Interviewer: A glutamate on one target helix sits against the nanobody's CDR2 loop. The target is a bacterial four helix bundle protein: MNFEHLDVWKRSVKLSCEIYKSTANLKDYGFRDQLTRSALSVPSNIAEGVCRESFKEKSRFIDIARASLGEARTQIYIGDEIGYLPKGISQVWVLETKELAAMLTSLKNRFDSA

The starting nanobody is: QVQLVESGGGVVQPGRSLRLSCAASGFTSDYIAMGWYRQAPGKQRELVASITEWFGRAYYADSVKGRFTISRDNSKNTMYLQMNSLKPEDTAVYYCAKSGYGSTGDGDAVWGQGTQVTVSS

Backbone model:
Amino acid sequence: MNFEHLDVWKRSVKLSCEIYKSTANLKDYGFRDQLTRSALSVPSNIAEGVCRESFKEKSRFIDIARASLGEARTQIYIGDEIGYLPKGISQVWVLETKELAAMLTSLKNRFDSA
Amino acid sequence: QVQLVESGGGVVQPGRSLRLSCAASGFTSDYIAMGWYRQAPGKQRELVASITEWFGRAYYADSVKGRFTISRDNSKNTMYLQMNSLKPEDTAVYYCAKSGYGSTGDGDAVWGQGTQVTVSS
């Protein structure tokens, strides 16, 4: 129940906040909305998964959170390539999405083994 | 409004260390991406290291991993690049850059004027 104590949740919230702040003035609203939506979905699905009763449902939502990280990481790569994102910040975000994905894989495995 | 001044460059022998500083003036921000770039003669400017305020985790180019460390002292509004085990290949002008709130790409960043680092025997 207490997802606020999970490091993976805390860090995914921070990532979402940074992405919102960094893209606030981006004029390509379609790209901005997709990236911010994908990033926001990560901590949202972590929290929802933790709040589910069954371990099968917990694992399902953690898997959705991992998928959202993959979507966000792809959009970050694209944003970097097309010059929408500063390279210094995009490189940090890519590393963070990879670490968060590894943390979610570990969490999902724990739920699957329960 | 934000002005960046790099310092700490110089001429050193291979294997030695330098610490670069990037002092910001007049700057207060809830959110900043900060980075160090370098440009060797005849080459394009490349990202060396970067950090965001929120993660405390840094990105490093493969060529400097394990040797360079980026850090920040918020009380002095200063960013640092500790460069250890310097190699001739590290010879370049080093620039600090900050991307402000809502910046798009590196073109919206605030850049310093650069500081020369020369590594030679």

What surrounds that glutamate?

Designer: It is E18, numbering sequentially along each chain rather than by an antibody scheme. Nearby on the target are hydrophobic L15, I89 and V92, basic R11, K14 and K21, and acidic E96 and E99. The binder's CDR3 reaches the target loops around L26 and P86. Every structure here, like every gain, loss or lack of change, is a computational estimate rather than a measurement.

Interviewer: Each trial edits the binder's running best. What does F55V do?

Designer: F55, in CDR2, lies against target K14, L15, E18, V92 and E96. With valine, predicted affinity is much higher, and the edit is kept. V55 retains all but K14, and the binder backbone at 53 and 55 now hydrogen bonds to target E18. The smaller side chain probably lets the loop settle around the glutamate.

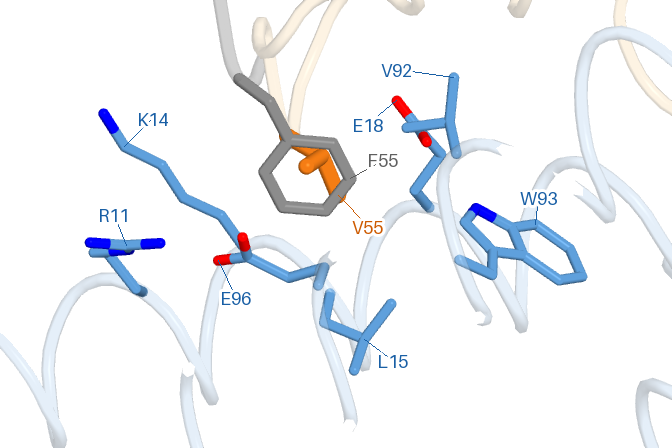
F55V near target L15, E18 and V92, with the old side chain gray, the new one orange and target residues blue. The close-ups each come from a single predicted structure, whose polar contacts are dashed; the discussion ignores those that don't recur across predictions.

Interviewer: And V55I?

Designer: V55 touches target L15, E18, V92 and E96. The predicted effect is negative, so valine stays. Isoleucine has the same partners, but binder T52 loses contact with target I89. As with phenylalanine, extra bulk may displace the loop.

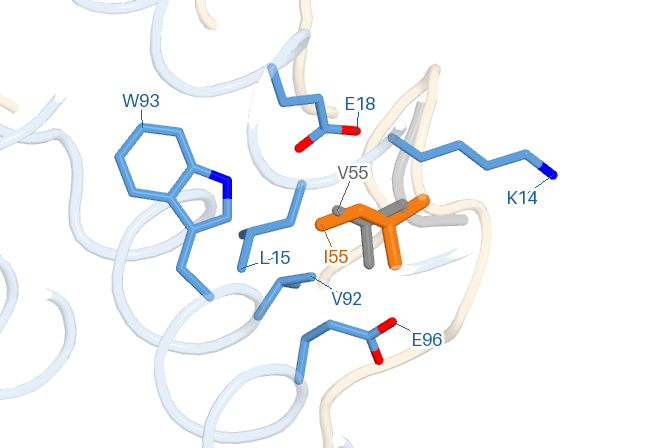
V55I among target L15, E18, V92 and E96.

Interviewer: What about E53D, W54L and R57T together?

Designer: In CDR2, E53 and W54 bond to target E18 through their backbones, and W54 touches target C17, E18 and K21. R57 forms salt bridges with target E96 and E99 but sits near target R11. The set is predicted to improve binding and becomes the running best. The backbone bonds persist, L54 gives up K21, and T57 hydrogen bonds to R11 and E96. Relief of charge repulsion may contribute, though this trial cannot separate the edits.

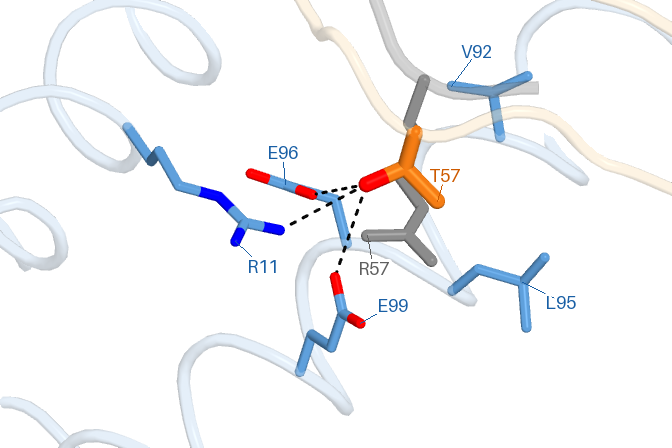
R57T beside target R11, L95, E96 and E99.

Interviewer: How do I32Q, T52I and Y59V fare?

Designer: I32, in CDR1, meets target E18, S22 and I89. In CDR2, T52 hydrogen bonds to target E18, and Y59 rests on target Q91 and V92. This variant is far less likely to bind, by the model, and is dropped. It has no reliable placement on the target. Losing the threonine hydroxyl or the hydrophobic packing could each be responsible.

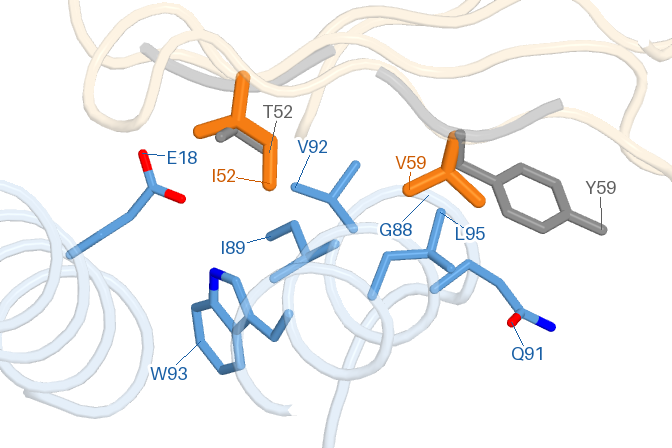
T52I and Y59V laid onto the earlier design's pose, near target E18, Q91 and V92.

Interviewer: What happens with D53E alone?

Designer: D53 holds target E18 through its backbone. Predicted affinity is about the same, and aspartate stays. Glutamate keeps that bond and adds a salt bridge to target K21. Such pairs often earn little when water competes for the charges.

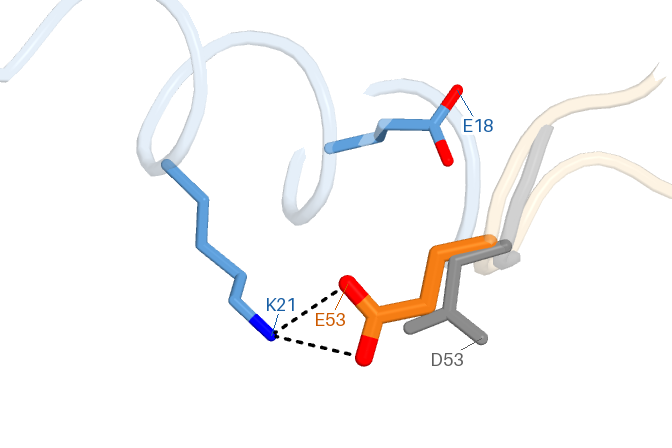
D53E with target E18 and K21.

Interviewer: Take I32V, A33L, G56D and T104Y.

Designer: In CDR1, I32 and A33 both touch target I89. G56, in CDR2, has no lasting partner, and T104, in CDR3, only grazes target L26, G83 and Y84. The predicted effect is positive, and all four carry forward. V32 loses target S22, L33 adds target G88, D56 pairs with target K14, and Y104 lies on target L26 while bonding to the backbone of N25. Binder G105 also gains backbone bonds to target L85 and K87, although binder S50 releases G88. Fuller packing and charge pairing may both help.

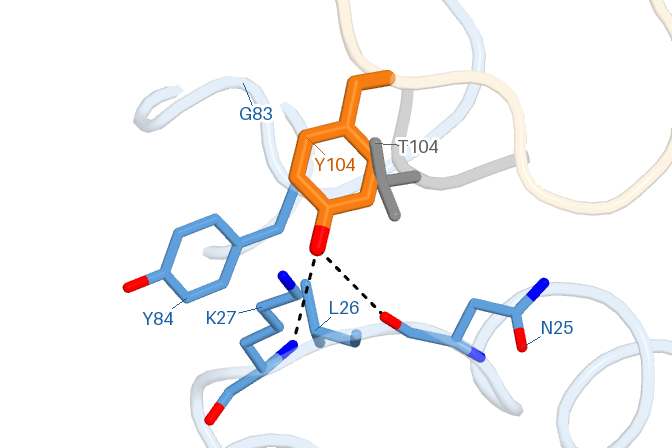
T104Y near target N25, L26 and Y84.

Interviewer: What does I51M do?

Designer: I51, in CDR2, hardly reaches target V92. The predicted effect is neutral, leaving the running best in place. Methionine makes equally marginal contact.

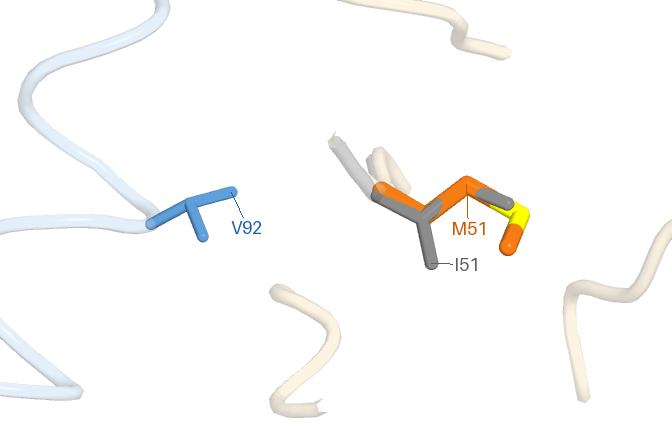
I51M near target V92.

Interviewer: And Y101K, in CDR3?

Designer: Y101 lies against target K21 and S22. Predicted affinity is lower, so tyrosine stays. Lysine still touches K21 but brings a like charge close, and the backbone bonds from binder V55 to target E18 and binder G105 to target K87 disappear. Losing the ring may matter as well as the repulsion.

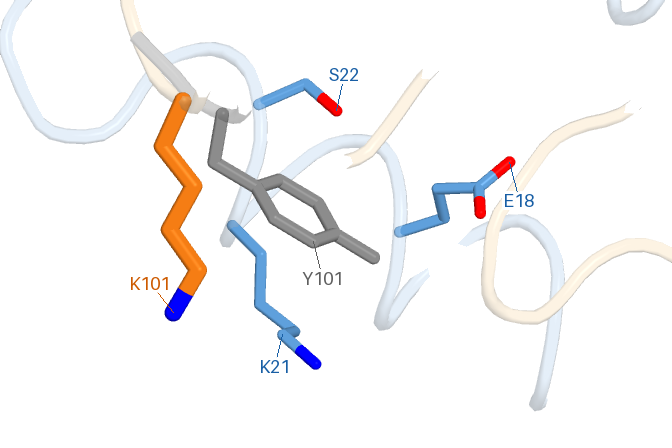
Y101K beside target E18, K21 and S22.

Interviewer: What comes of L33I, D56G and D106G?

Designer: L33 covers target G88 and I89, D56 pairs with target K14, and D106, in CDR3, touches target K87. These edits are predicted to impair binding severely and are discarded. I33 keeps its partners, but neither glycine holds a contact, and binder G105 loses its bonds to target L85 and K87. Added flexibility and the missing salt bridge are plausible causes.

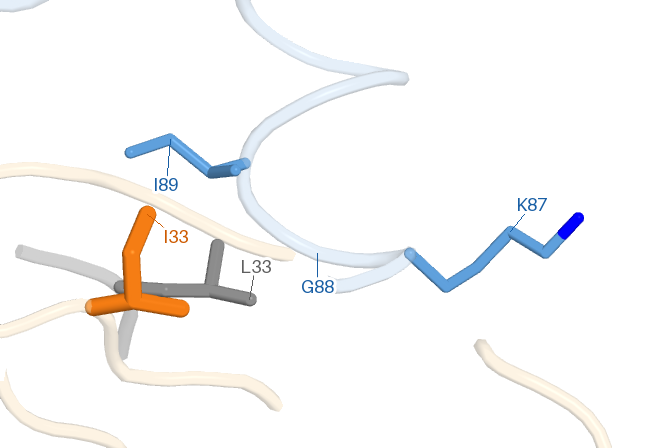
L33I against target K87, G88 and I89.

Interviewer: How about Y31F, D53E, V55I and Y104R?

Designer: Y31, in CDR1, has no stable contact. D53 by now pairs with target K21, V55 sits by target L15 and V92, and Y104 meets target N25 and L26. Predicted affinity hardly moves, and nothing is adopted. F31 stays unengaged, E53 keeps the salt bridge, and I55 loses its backbone bond to target E18. R104 bonds to the backbones of target S22 and Y84, perhaps offsetting the isoleucine.

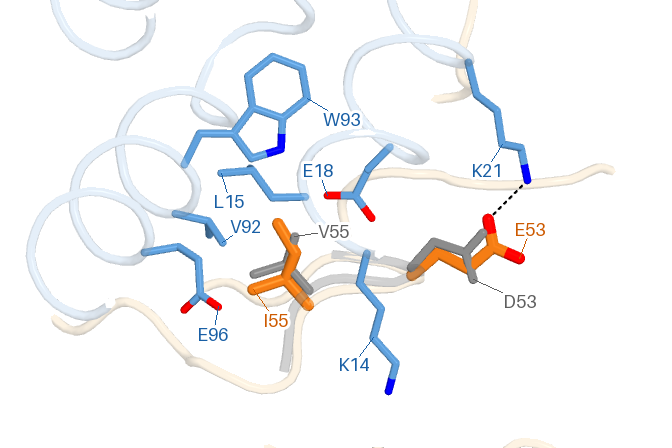
V55I and D53E near target L15, E18, K21 and V92.

Interviewer: What about T57R by itself?

Designer: T57 now hydrogen bonds to target R11, E96 and E99 and touches L95. By the model, the arginine variant is less likely to bind, so threonine remains. R57 makes salt bridges with E96 and E99, but it puts positive charge near R11, and binder D56 loses target K14. A small neutral hydroxyl seems to suit this mixed patch, since it can both donate and accept hydrogen bonds.

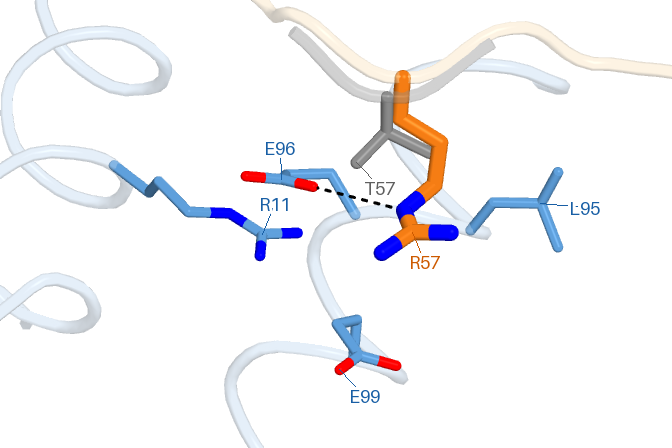
T57R among target R11, L95, E96 and E99.

Interviewer: And I51A?

Designer: I51 still only brushes target V92. Predicted binding is essentially unchanged, and isoleucine stays. Alanine is just as peripheral. Together with methionine, this suggests that the interface depends little on this side chain.

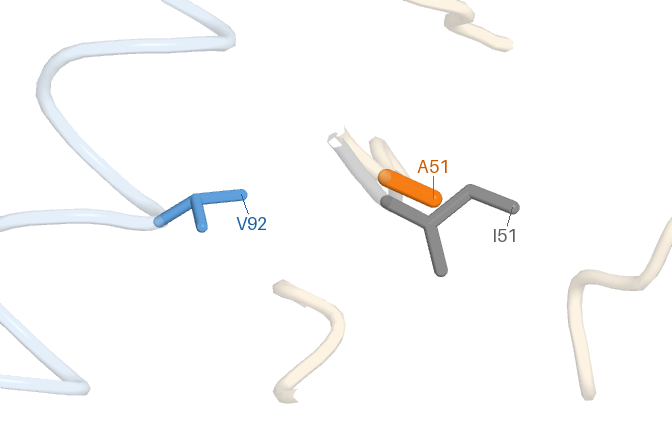
I51A near target V92.

Interviewer: What does Y101A do?

Designer: It removes the ring that rests on target K21 and S22. The predicted effect is negative, and the edit is dropped. Alanine scarcely reaches either residue, while binder V55 and Y104 lose their bonds to target E18 and N25, respectively. Since alanine adds no charge, the common problem with lysine is probably the missing ring, which may steady neighbouring contacts.

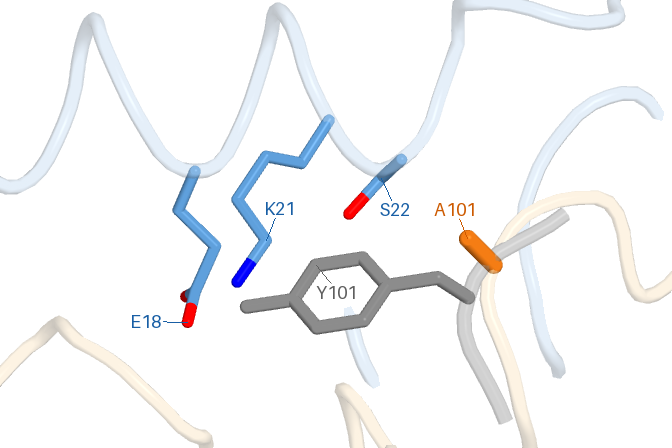
Y101A beside target E18, K21 and S22.

Interviewer: Consider D53Y, A58I, S103V and Y104Q.

Designer: In CDR2, D53 pairs with target K21 and A58 skims target L95. In CDR3, S103 touches target P86 and Y104 engages target N25 and L26. Predicted affinity is lower, so the running best stands. Y53 lacks the salt bridge, I58 stays marginal, V103 only brushes P86, and Q104 keeps L26 without the N25 bond. Binder G105 also loses its bonds to target L85 and K87. Any of these losses could contribute.

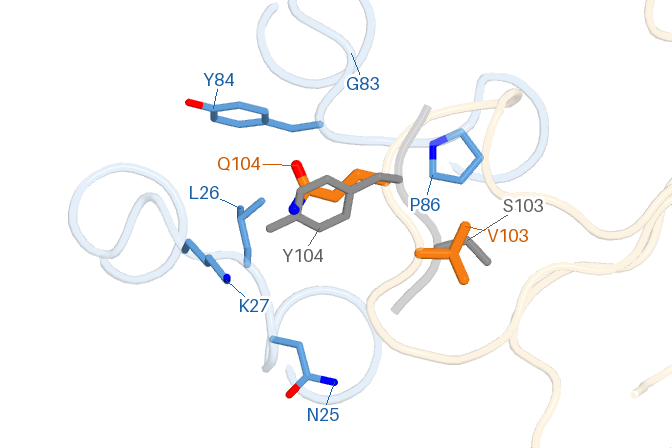
Y104Q and S103V near target N25, L26, Y84 and P86.

Interviewer: What happens with S50Y, L54M and G102W?

Designer: S50, in CDR2, and G102, in CDR3, have only glancing contact with target V92 and S22, respectively, while L54 lies on target C17 and E18. There is no clear predicted effect, and the set is not kept. Y50 reaches target G88, I89 and V92, M54 matches leucine's contacts, and W102 grazes target N25. Binder V32 and L33 lose contacts, however, so the new packing may simply replace the old.

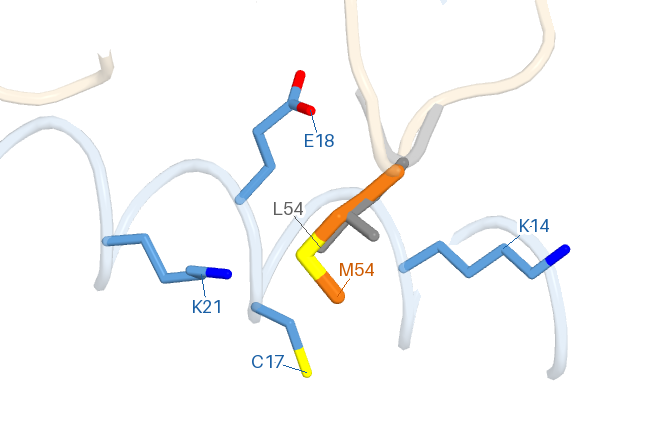
L54M beside target C17, E18 and K21.

Interviewer: And L54N, V55H, S103E and D106E?

Designer: L54 and V55 flank target E18, touching C17 and L15 respectively, while S103 and D106 meet target P86 and K87. The predicted effect is strongly negative, and the variant is set aside. No dependable bound structure emerges, so contacts cannot explain it. Putting polar groups in place of CDR2's hydrophobic ones is a possible cause.

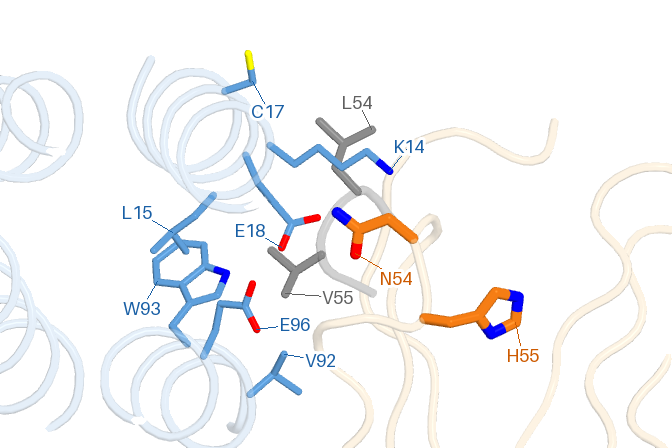
V55H and L54N laid onto the earlier design's pose, near target L15, C17, E18 and V92.

Interviewer: How do Y31F, V32I, Y104R and D106E fare?

Designer: Y31 has no regular partner, V32 touches target E18 and I89, Y104 meets target N25 and L26, and D106 touches target K87. Predicted affinity stays level, so the running best is retained. I32 adds target S22, R104 again bonds to the backbones of target S22 and Y84, and E106 keeps K87, while binder Y101 loses S22. These exchanges appear to balance.

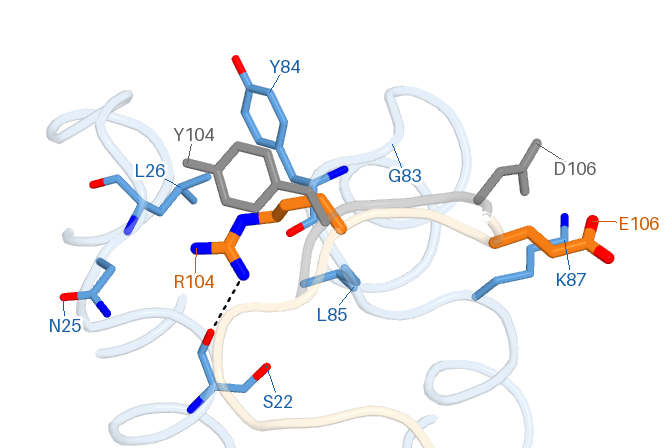
Y104R and D106E near target S22, L26, Y84 and K87.

Interviewer: Which design is best overall?

Designer: The one carrying I32V, A33L, E53D, W54L, F55V, G56D, R57T and T104Y. Its predicted affinity is far higher than the starting design's, and its interface is modelled with confidence. Its sequence is: QVQLVESGGGVVQPGRSLRLSCAASGFTSDYVLMGWYRQAPGKQRELVASITDLVDTAYYADSVKGRFTISRDNSKNTMYLQMNSLKPEDTAVYYCAKSGYGSYGDGDAVWGQGTQVTVSS

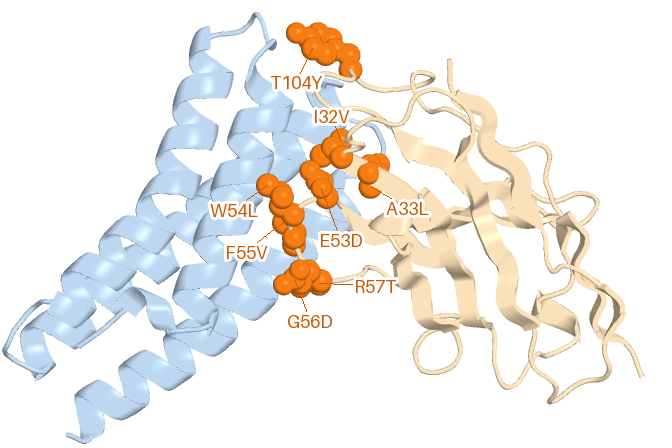
The whole final complex, with the target pale blue, the binder pale orange and side chains that differ from the start as orange spheres.

Interviewer: What does this target want from a binder?

Designer: The predictions favor a CDR2 that surrounds target E18 with hydrogen bonds from binder T52 and the backbone of 53 to 55. Single edits give the clearest preferences on the binder: compact valine at 55 against target L15 and V92, neutral threonine at 57 between target R11 and the glutamates, and tyrosine at 101 over target K21 and S22.

Grouped edits support, less directly, hydrophobic binder residues at 32, 33 and 54, aspartate at 56 facing target K14, and a CDR3 whose G105 bonds to the target backbone. Binder position 51 is tolerant, 53 takes either acid, and 104 appears to accept tyrosine or arginine.

The predictions argue against extra bulk at 55, arginine at 57 and removing the ring at 101. With less certainty about the individual edit, they also disfavor polar residues at 54 and 55, glycines at 56 and 106, and replacing binder T52 and Y59.